# An antibody Fv against a DUF309 protein

The binder covered a mostly helical surface of a DUF309 domain-containing protein from Acidobacteriota. Charged and polar side chains mixed there with small nonpolar ones, spread over helices and adjoining loops. Nothing was made or assayed, so all structures and outcomes are predictions.

Target: MNDSEFVRAVERCEFPKESFHHRDHIRLAWIYLRQCDRGEAERRMADTIRRFAAHHGVTDKYHETITLAWMRLVAHALAQAPDAALQDLVGRVPSLLDKNAIAEYYSDAVLQSDAAKSAWAEPDKRPLP

Starting Fv: VH: EVQLVESGGGLVQPGGSLRLSCAASEFNVDEFRMSWVRQAPGKGLEWVSVIDGLGKTYYADSVKGRFTISRDNSKNTLYLQMNSLRAEDTGVYYCARGLQSAIDYWGQGTLVTVSS VL: DIQMTQSPSSLSASVGDRVTITCQASQDVSYLLNWYQQKPGKAPKLLIFDATNLLTGVPSRFSASGSGTDFTFTISSLQPEDIATYYCHQGFNSVTTFGQGTRLEIK

Here is the predicted structure of the unmutated complex.
């Protein structure tokens, strides 16, 4: 599935829920960050992930802070290698494929909070890049 | 290597029209933000317009209603349709590829001269 | 629109000198500020993106810092090939703006 087909499938909620993993979240972020300015990419990502969760009856799984924190991590990596294919980018920054890497920046207490789930929360361990 | 080649500049009278073209190679124009930036003789850079990967368009106030940015993905080409041209539109027009907040590739530019 | 004000508008310096150019935004642009070099008769070239990040292949004598509204661009040891006009550029939103430019000459 090429990038245009992938994005359409996710945005139309036609992408299989059981096949949508962390790596697909990173792929979507990478596509949006290349196509749009930073603010628009973040808005699209949040909107798309919320719609996907609502369509599949898992609205309570949506996490605003995690979603936007990964956008910042992907944006930083992308800026360091702007012409790299996604495979090369994740080779340079393997932590992009480790969904637990966000624990470097956030405690479990913050990530489990309702405040962080519904709105942006600043990291409490290390600043995001 | 990434290349952007502008064409379509020339001499035009006030009130006239021109269409600029920018042929892109080694990347797809629908995967990046694509911009036009102009520079009047002896002056600084002025952003004119952008089309993002989704096809959303934005314009500088000085050109709104007169200029239209577009692209043809099958030809991998960016366009700027310029109508109701004025003397202050005179300058070199650069085609530019966006890298999030920045512009990482620029064409050589094409000169537009608006003079009676 | 966000206004970008560069200082100075022109500058003469000797080979080997440290050169500093400043850029001030009319509102907070976070770290989304870029620096370009334009040599006479040429298209601009991106040197530094997102306030501090040197593009691959840009000499290490170029650096930049800042966030919010106040940004600084530095050439640590000026070389003859650095004769150019330098521009700051905010990419905070889709309507972007450039500073008026700083013309750098060698004494």
């Amino acid at each position: 599935m090429n990038d245009s087909e992938f994005v359409r499938a996710v945005e139309r909620c036609e992408f299989p829920k059981e096949s949508f993993h962390h790596r697909d979240h990173i792929r979507l972020a990478w596509i949006y960050l290349r196509q749009c300015d930073r603010g628009e990419a973040e808005r699209r990502m949040a909107d798309t992930i919320r719609r996907f969760a609502a369509h599949h009856g898992v609205t309570d799984k949506y996490h605003e802070t995690i979603t936007l924190a990964w956008m910042r991590l992907v944006a930083h990596a992308l800026a360091q290698a702007p012409d790299a294919a996604l495979q090369d980018l994740v080779g340079r920054v393997p932590s992009l494929l480790d969904k637990n890497a966000i624990a470097e920046y956030y405690s479990d207490a913050v990530l489990q909070s309702d405040a962080a789930k519904s709105a942006w929360a600043e990291p409490d361990k290390r600043p995001l890049p | 290597e990434v290349q952007l080649v502008e064409s379509g500049g020339g001499l035009v009278q006030p009130g006239g029209s021109l269409r600029l073209s920018c042929a892109a190679s080694e990347f797809n124009v629908d995967e990046f933000r694509m911009s036009w930036v102009r520079q009047a003789p002896g002056k600084g850079l002025e952003w004119v317009s952008v089309i993002d990967g989704l096809g959303k368009t934005y314009y500088a106030d000085s050109v709104k209603g007169r200029f239209t940015i577009s692209r043809d993905n099958s030809k991998n080409t960016l366009y700027l349709q310029m109508n109701s041209l004025r003397a202050e539109d005179t300058g070199v027009y650069y085609c530019a590829r966006g890298l999030q907040s920045a512009i990482d590739y620029w064409g050589q530019g094409t000169l537009v001269t608006v003079s009676s | 629109d966000i206004q970008m004000t560069q200082s100075p508008s022109s500058l003469s310096a000797s080979v080997g000198d440290r050169v500093t150019i400043t850029c001030q935004a009319s509102q907070d642009v976070s770290y989304l500020l870029n620096w370009y070099q334009q040599k006479p008769g040429k298209a601009p070239k991106l040197l530094i993106f997102d306030a501090t990040n040197l593009l691959t292949g840009v000499p290490s004598r170029f650096s930049a810092s800042g966030s919010g509204t106040d940004f600084t661009f530095t050439i640590s040891s000026l070389q003859p090939e650095d004769i150019a006009t330098y521009y700051c550029h905010q990419g905070f939103n889709s309507v972007t703006t450039f500073g008026q430019g700083t013309r750098l000459e060698i004494k």

Binder residues carry HC or LC for heavy or light chain, numbered sequentially along each chain; unprefixed residues are the target's. Each round mutated the incumbent, the best design so far.

## Round 1: LC F49S and LC S94Y

LC F49, a framework residue, rested on A79, and LC S94 in CDR-L3 hydrogen-bonded to D37. All told, the variant was predicted to bind far more weakly. It had no reliable pose, so either the lost ring or the bulky tyrosine could have been responsible.

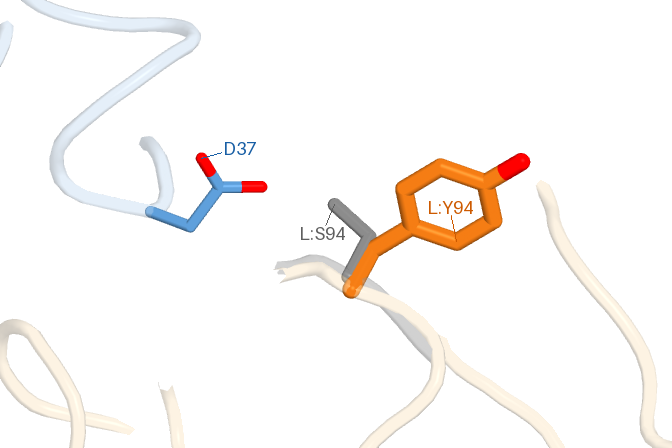
LC S94Y near D37, overlaid on the incumbent's pose, with the old side chain gray, the new orange and target residues blue. Each close-up shows one of several predicted models, with close polar atoms joined by dashes; the discussion ignores those that don't recur across predictions.

## Round 2: HC L54E and HC Q100I

HC L54 in CDR-H2 lay against R44, and HC Q100 in CDR-H3 against L33. This binder was a far weaker predicted hit than the incumbent. No dependable complex emerged, although glutamate beside arginine and isoleucine beside leucine both look plausible on paper.

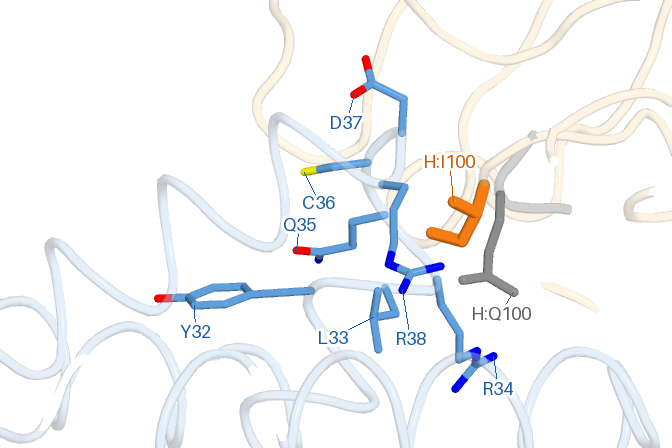
HC Q100I overlaid on the incumbent's pose, with the target stretch from Y32 to R38.

## Round 3: LC Y31N

LC Y31 in CDR-L1 hydrogen-bonded to R38. With asparagine there, the binder was expected to bind about equally well. LC N31 made no lasting contact, while HC Q100 gained a hydrogen bond to the A75 backbone, perhaps compensating. The incumbent kept its tyrosine.

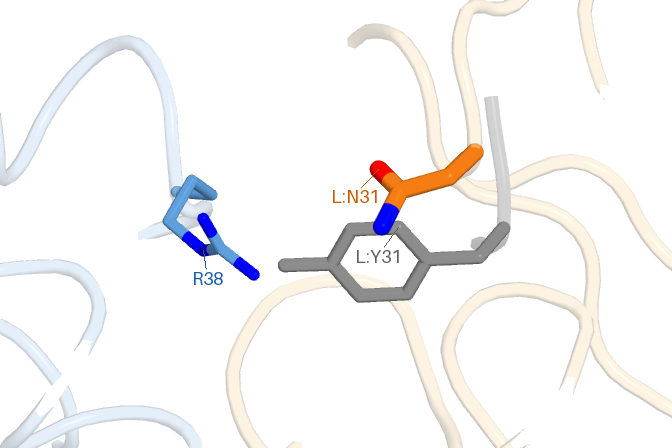
LC Y31N beside R38.

## Round 4: HC L99V and LC F92L

HC L99 in CDR-H3 sat against P82, while LC F92 in CDR-L3 had no lasting target contact. The variant was predicted to bind more strongly and became the incumbent. HC V99 met both L78 and P82, and LC L92 grazed D37 and G39. HC Q100 gained a hydrogen bond to the L33 backbone, and LC F49 reached Q80. The smaller side chains may have allowed closer seating, though neither was tried alone.

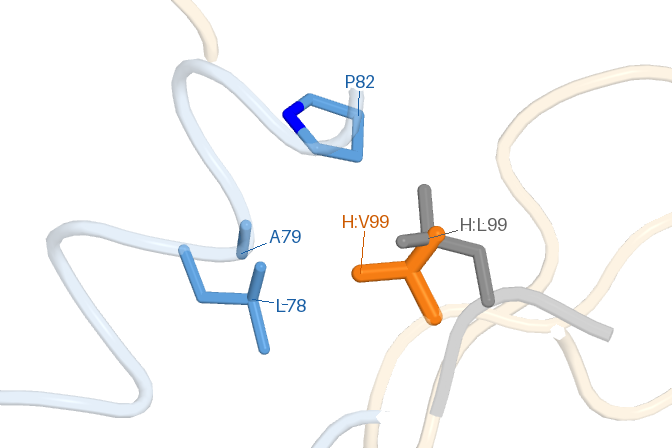
HC L99V with L78, A79 and P82.

## Round 5: HC K56Y and LC L54Q

HC K56 in CDR-H2 formed a salt bridge with E40, and LC L54 in CDR-L2 made a backbone hydrogen bond to Q80. The result was a much weaker computed hit, with no trustworthy pose. Tyrosine could not keep the salt bridge, but glutamine might also have disturbed CDR-L2.

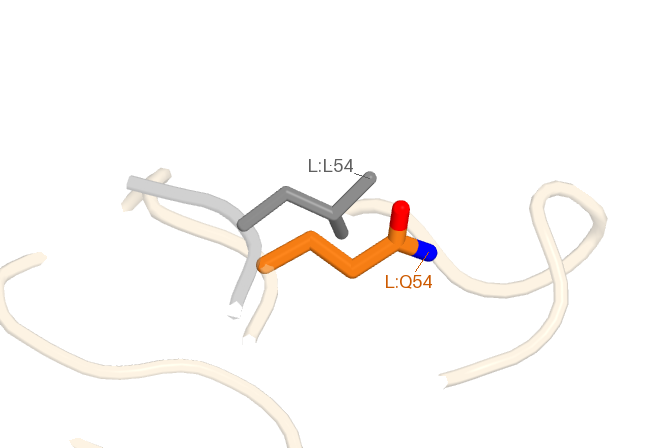
LC L54Q, with no target residue near enough to draw.

## Round 6: LC N53D

LC N53 in CDR-L2 leaned on H76. With aspartate, the binder was expected to bind far worse, and it found no convincing pose. Since the two side chains are nearly the same shape, the likely cause was the negative charge or the loss of the amide's hydrogen-bond donor.

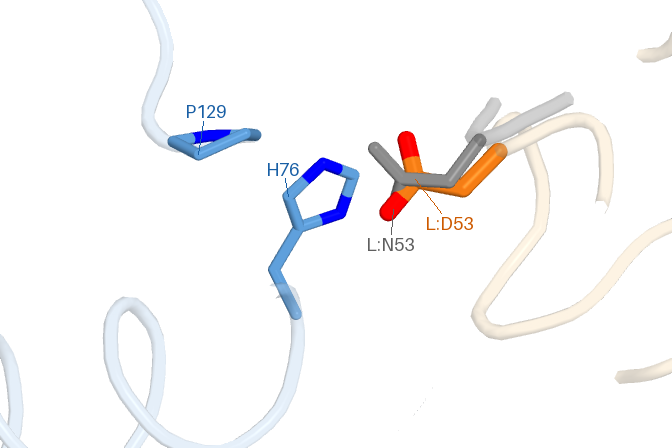
LC N53D with H76 and P129.

## Round 7: HC R97K and LC S94N

HC R97 in CDR-H3 formed a salt bridge with D83, and LC S94 bonded to D37. Overall, predicted binding was far weaker, and the pose was uncertain. Lysine keeps the charge but lacks arginine's flat, forked tip, while asparagine needs more room than serine. Either could have mattered.

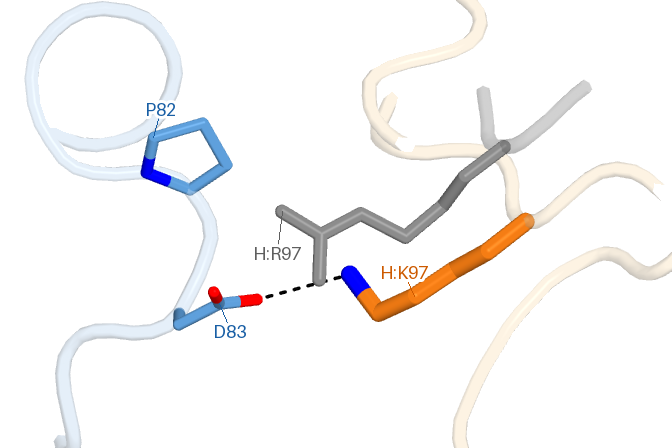
HC R97K with P82 and D83.

## Round 8: LC F49I and LC L92D

LC F49 now spanned H76, A79 and Q80, while LC L92 grazed D37 and G39. This binder was a weaker predicted hit than the incumbent. LC I49 retained only A79, and LC D92 still brushed the same residues. Narrower coverage of the helix, or an acid placed near D37, could explain the decline.

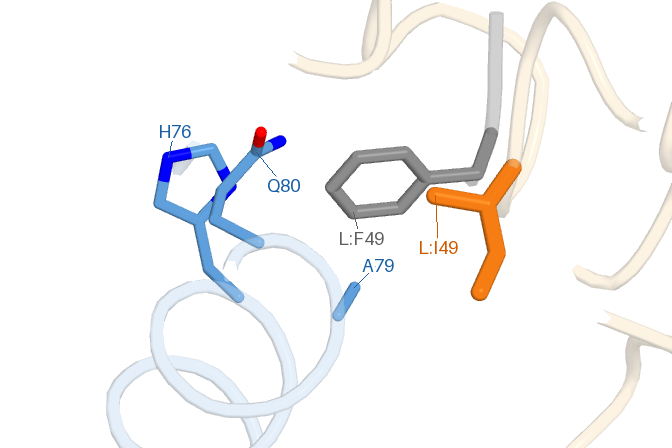
LC F49I with H76, A79 and Q80.

## Round 9: HC R33H and LC N93L

HC R33 in CDR-H1 lay along C36 and D37, and LC N93 in CDR-L3 just reached D37. With both replaced, the binder was expected to bind much worse. It could not be placed reliably. Removing a positive charge and a polar amide together may have left the acidic D37 in poorer surroundings.

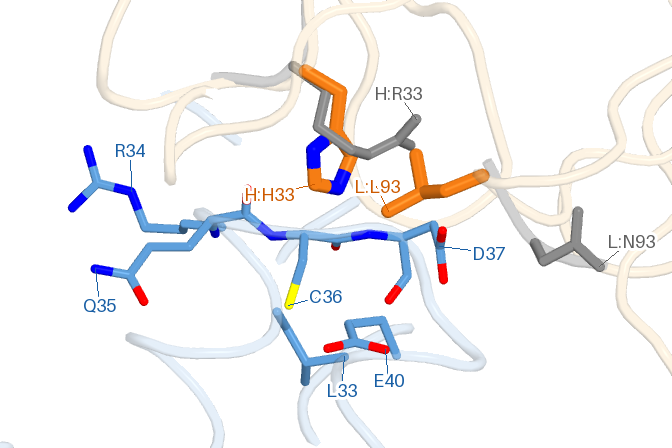
HC R33H and LC N93L overlaid on the incumbent's pose, with L33 through D37 and E40.

## Round 10: HC L54N and LC S94Y

HC L54 rested on R44, and LC S94 hydrogen-bonded to D37. In sum, the variant was predicted to bind far more weakly, without a credible pose. LC S94Y had now fared badly alongside different partners, which cast suspicion on it without clearing HC L54N.

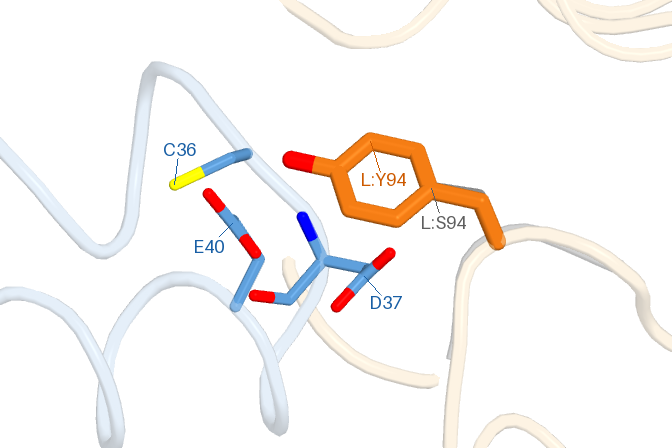
LC S94Y overlaid on the incumbent's pose, with C36, D37 and E40.

## Round 11: HC L54A and LC N93G

These mutations trimmed the leucine against R44 and the asparagine skimming D37. The binder was a weaker modelled hit than the incumbent. HC A54 only grazed R44, and LC G93 still brushed D37. HC E31 gained packing against R34, but the HC Q100 bond to the L33 backbone and the LC S94 backbone bond to D37 disappeared. Thinner packing or a more flexible CDR-L3 may have loosened the fit.

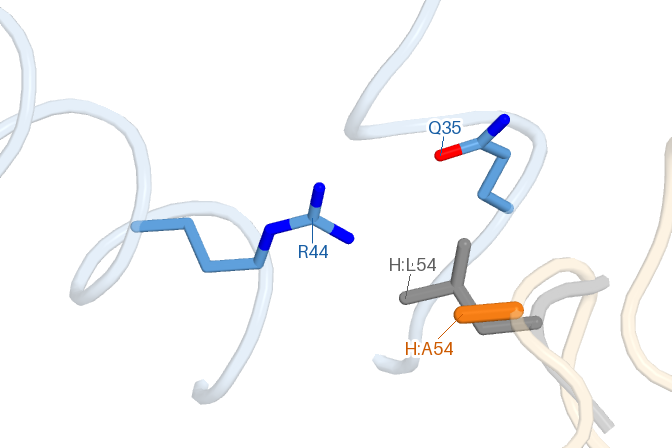
HC L54A with Q35 and R44.

## Round 12: HC Q100R

HC Q100 nestled against L33 and A75, hydrogen-bonding to the L33 backbone and to R38. With arginine, the binder was expected to bind far worse, and no reliable pose remained. Glutamine can both donate and accept hydrogen bonds, which probably suited this site. Arginine's side chain only donates and would bring positive charge toward R38; the earlier isoleucine could do neither.

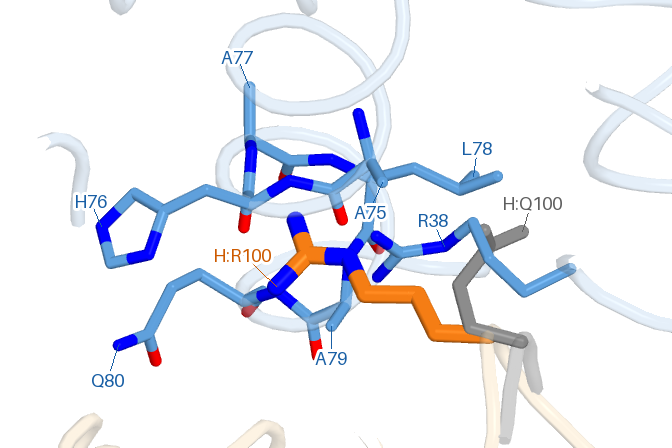
HC Q100R overlaid on the incumbent's pose, with R38 and A75 through Q80.

## Round 13: HC L54E and LC F49H

HC L54 lay on R44, and LC F49 covered H76, A79 and Q80. All told, predicted binding was much weaker, with the pose unresolved. Histidine is aromatic but smaller and more polar than phenylalanine, though its effect could not be separated from that of HC L54E.

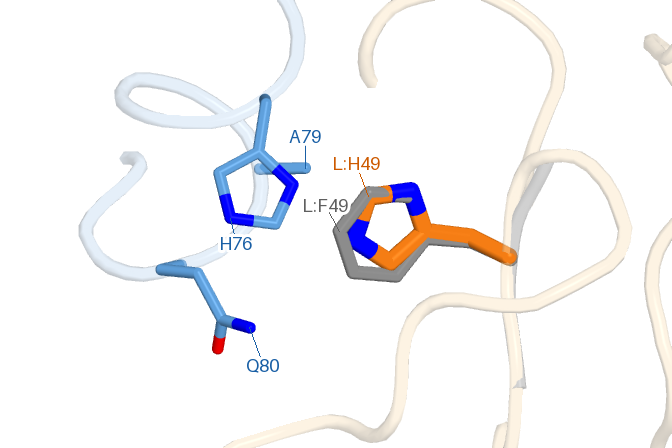
LC F49H overlaid on the incumbent's pose, with H76, A79 and Q80.

## Round 14: HC L54D

This time the leucine against R44 was changed alone. The binder was a far weaker predicted hit and lacked a dependable pose. Together with the glutamate, asparagine and alanine variants, this suggested that the site valued nonpolar packing, perhaps along arginine's hydrocarbon stem, over an opposite charge.

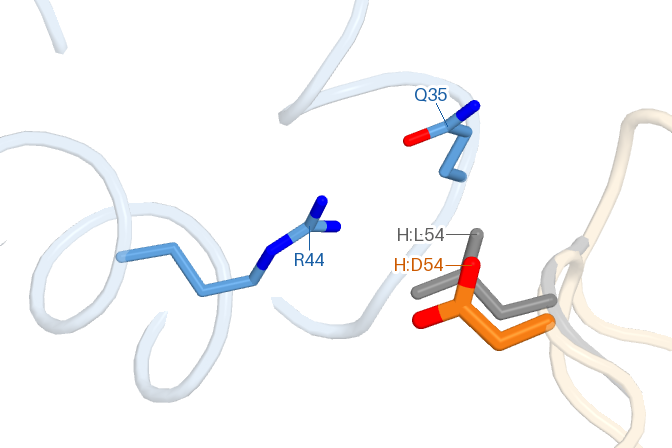
HC L54D with Q35 and R44.

## Round 15: LC T56I

LC T56 in CDR-L2 hydrogen-bonded to Q80 through both backbone and side chain. With isoleucine, the binder was expected to bind better, and it became the incumbent. LC I56 kept the backbone bond and packed against Q80. The added nonpolar contact apparently outweighed a hydroxyl bond that water could readily replace.

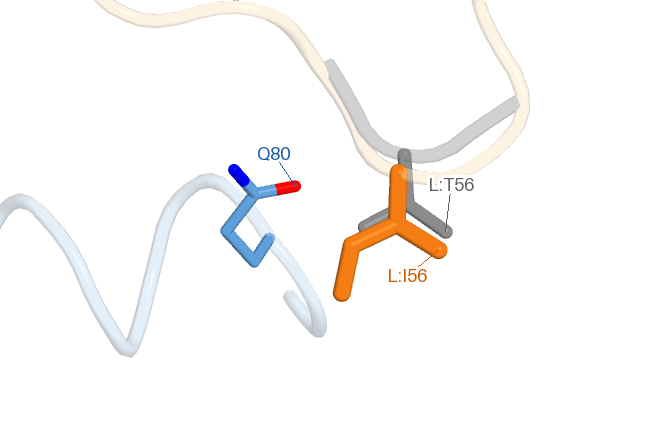
LC T56I beside Q80.

## Round 16: HC S101G and HC A102I

Neither CDR-H3 residue had a lasting target contact. The variant was predicted to bind far more strongly and was kept. HC G101 stayed clear of the target, and HC I102 merely brushed A79. HC Q100 now bonded to the L33 backbone through its own backbone instead of its side chain, LC Y31 gained packing against R38, and HC V99 lost P82. The new residues' contacts hardly explained so large a gain; the pair may have reshaped the loop.

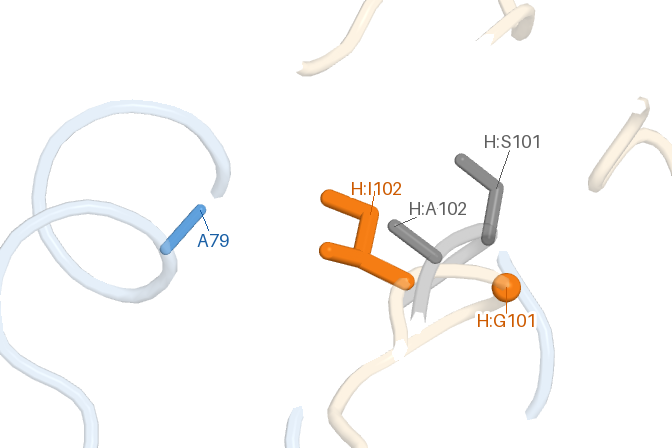
HC A102I and HC S101G near A79.

## What this target wants from a binder

The best design came from round 16 and carried HC L99V, HC S101G, HC A102I, LC T56I and LC F92L. Its modelled interface was confident, and its predicted binding far exceeded the starting design's.

Final Fv: VH: EVQLVESGGGLVQPGGSLRLSCAASEFNVDEFRMSWVRQAPGKGLEWVSVIDGLGKTYYADSVKGRFTISRDNSKNTLYLQMNSLRAEDTGVYYCARGVQGIIDYWGQGTLVTVSS VL: DIQMTQSPSSLSASVGDRVTITCQASQDVSYLLNWYQQKPGKAPKLLIFDATNLLIGVPSRFSASGSGTDFTFTISSLQPEDIATYYCHQGLNSVTTFGQGTRLEIK

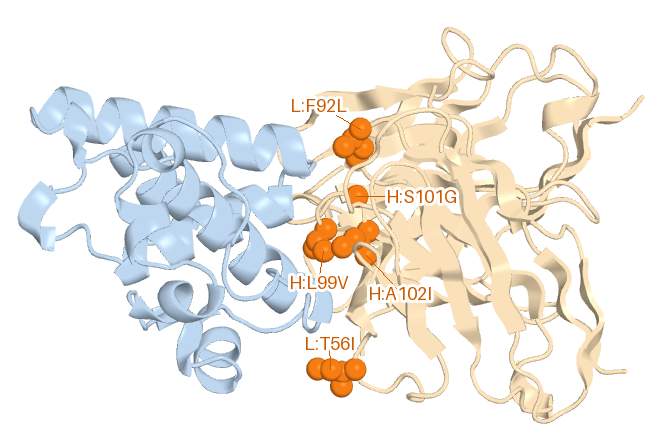
The final complex, with the target pale blue, the binder pale orange and the mutated side chains as orange spheres.

Judging by single mutations, the predictions favored glutamine at HC 100 between L33, R38 and A75, leucine at HC 54 against R44, neutral asparagine at LC 53 beside H76, and isoleucine at LC 56 against Q80. LC Y31 was more forgiving.

Paired mutations gave less certain support to phenylalanine at LC 49, a small serine at LC 94 for D37, and arginines at HC 33 and HC 97 for D37 and D83. They also favored valine at HC 99 with leucine at LC 92, and glycine followed by isoleucine at HC 101 and 102. The final salt bridges from HC E31 to R34 and LC D50 to R38 were never probed.

The predictions argued against aspartate at HC 54 or LC 53 and arginine at HC 100, and more tentatively against other polar residues at HC 54 or anything larger than serine at LC 94.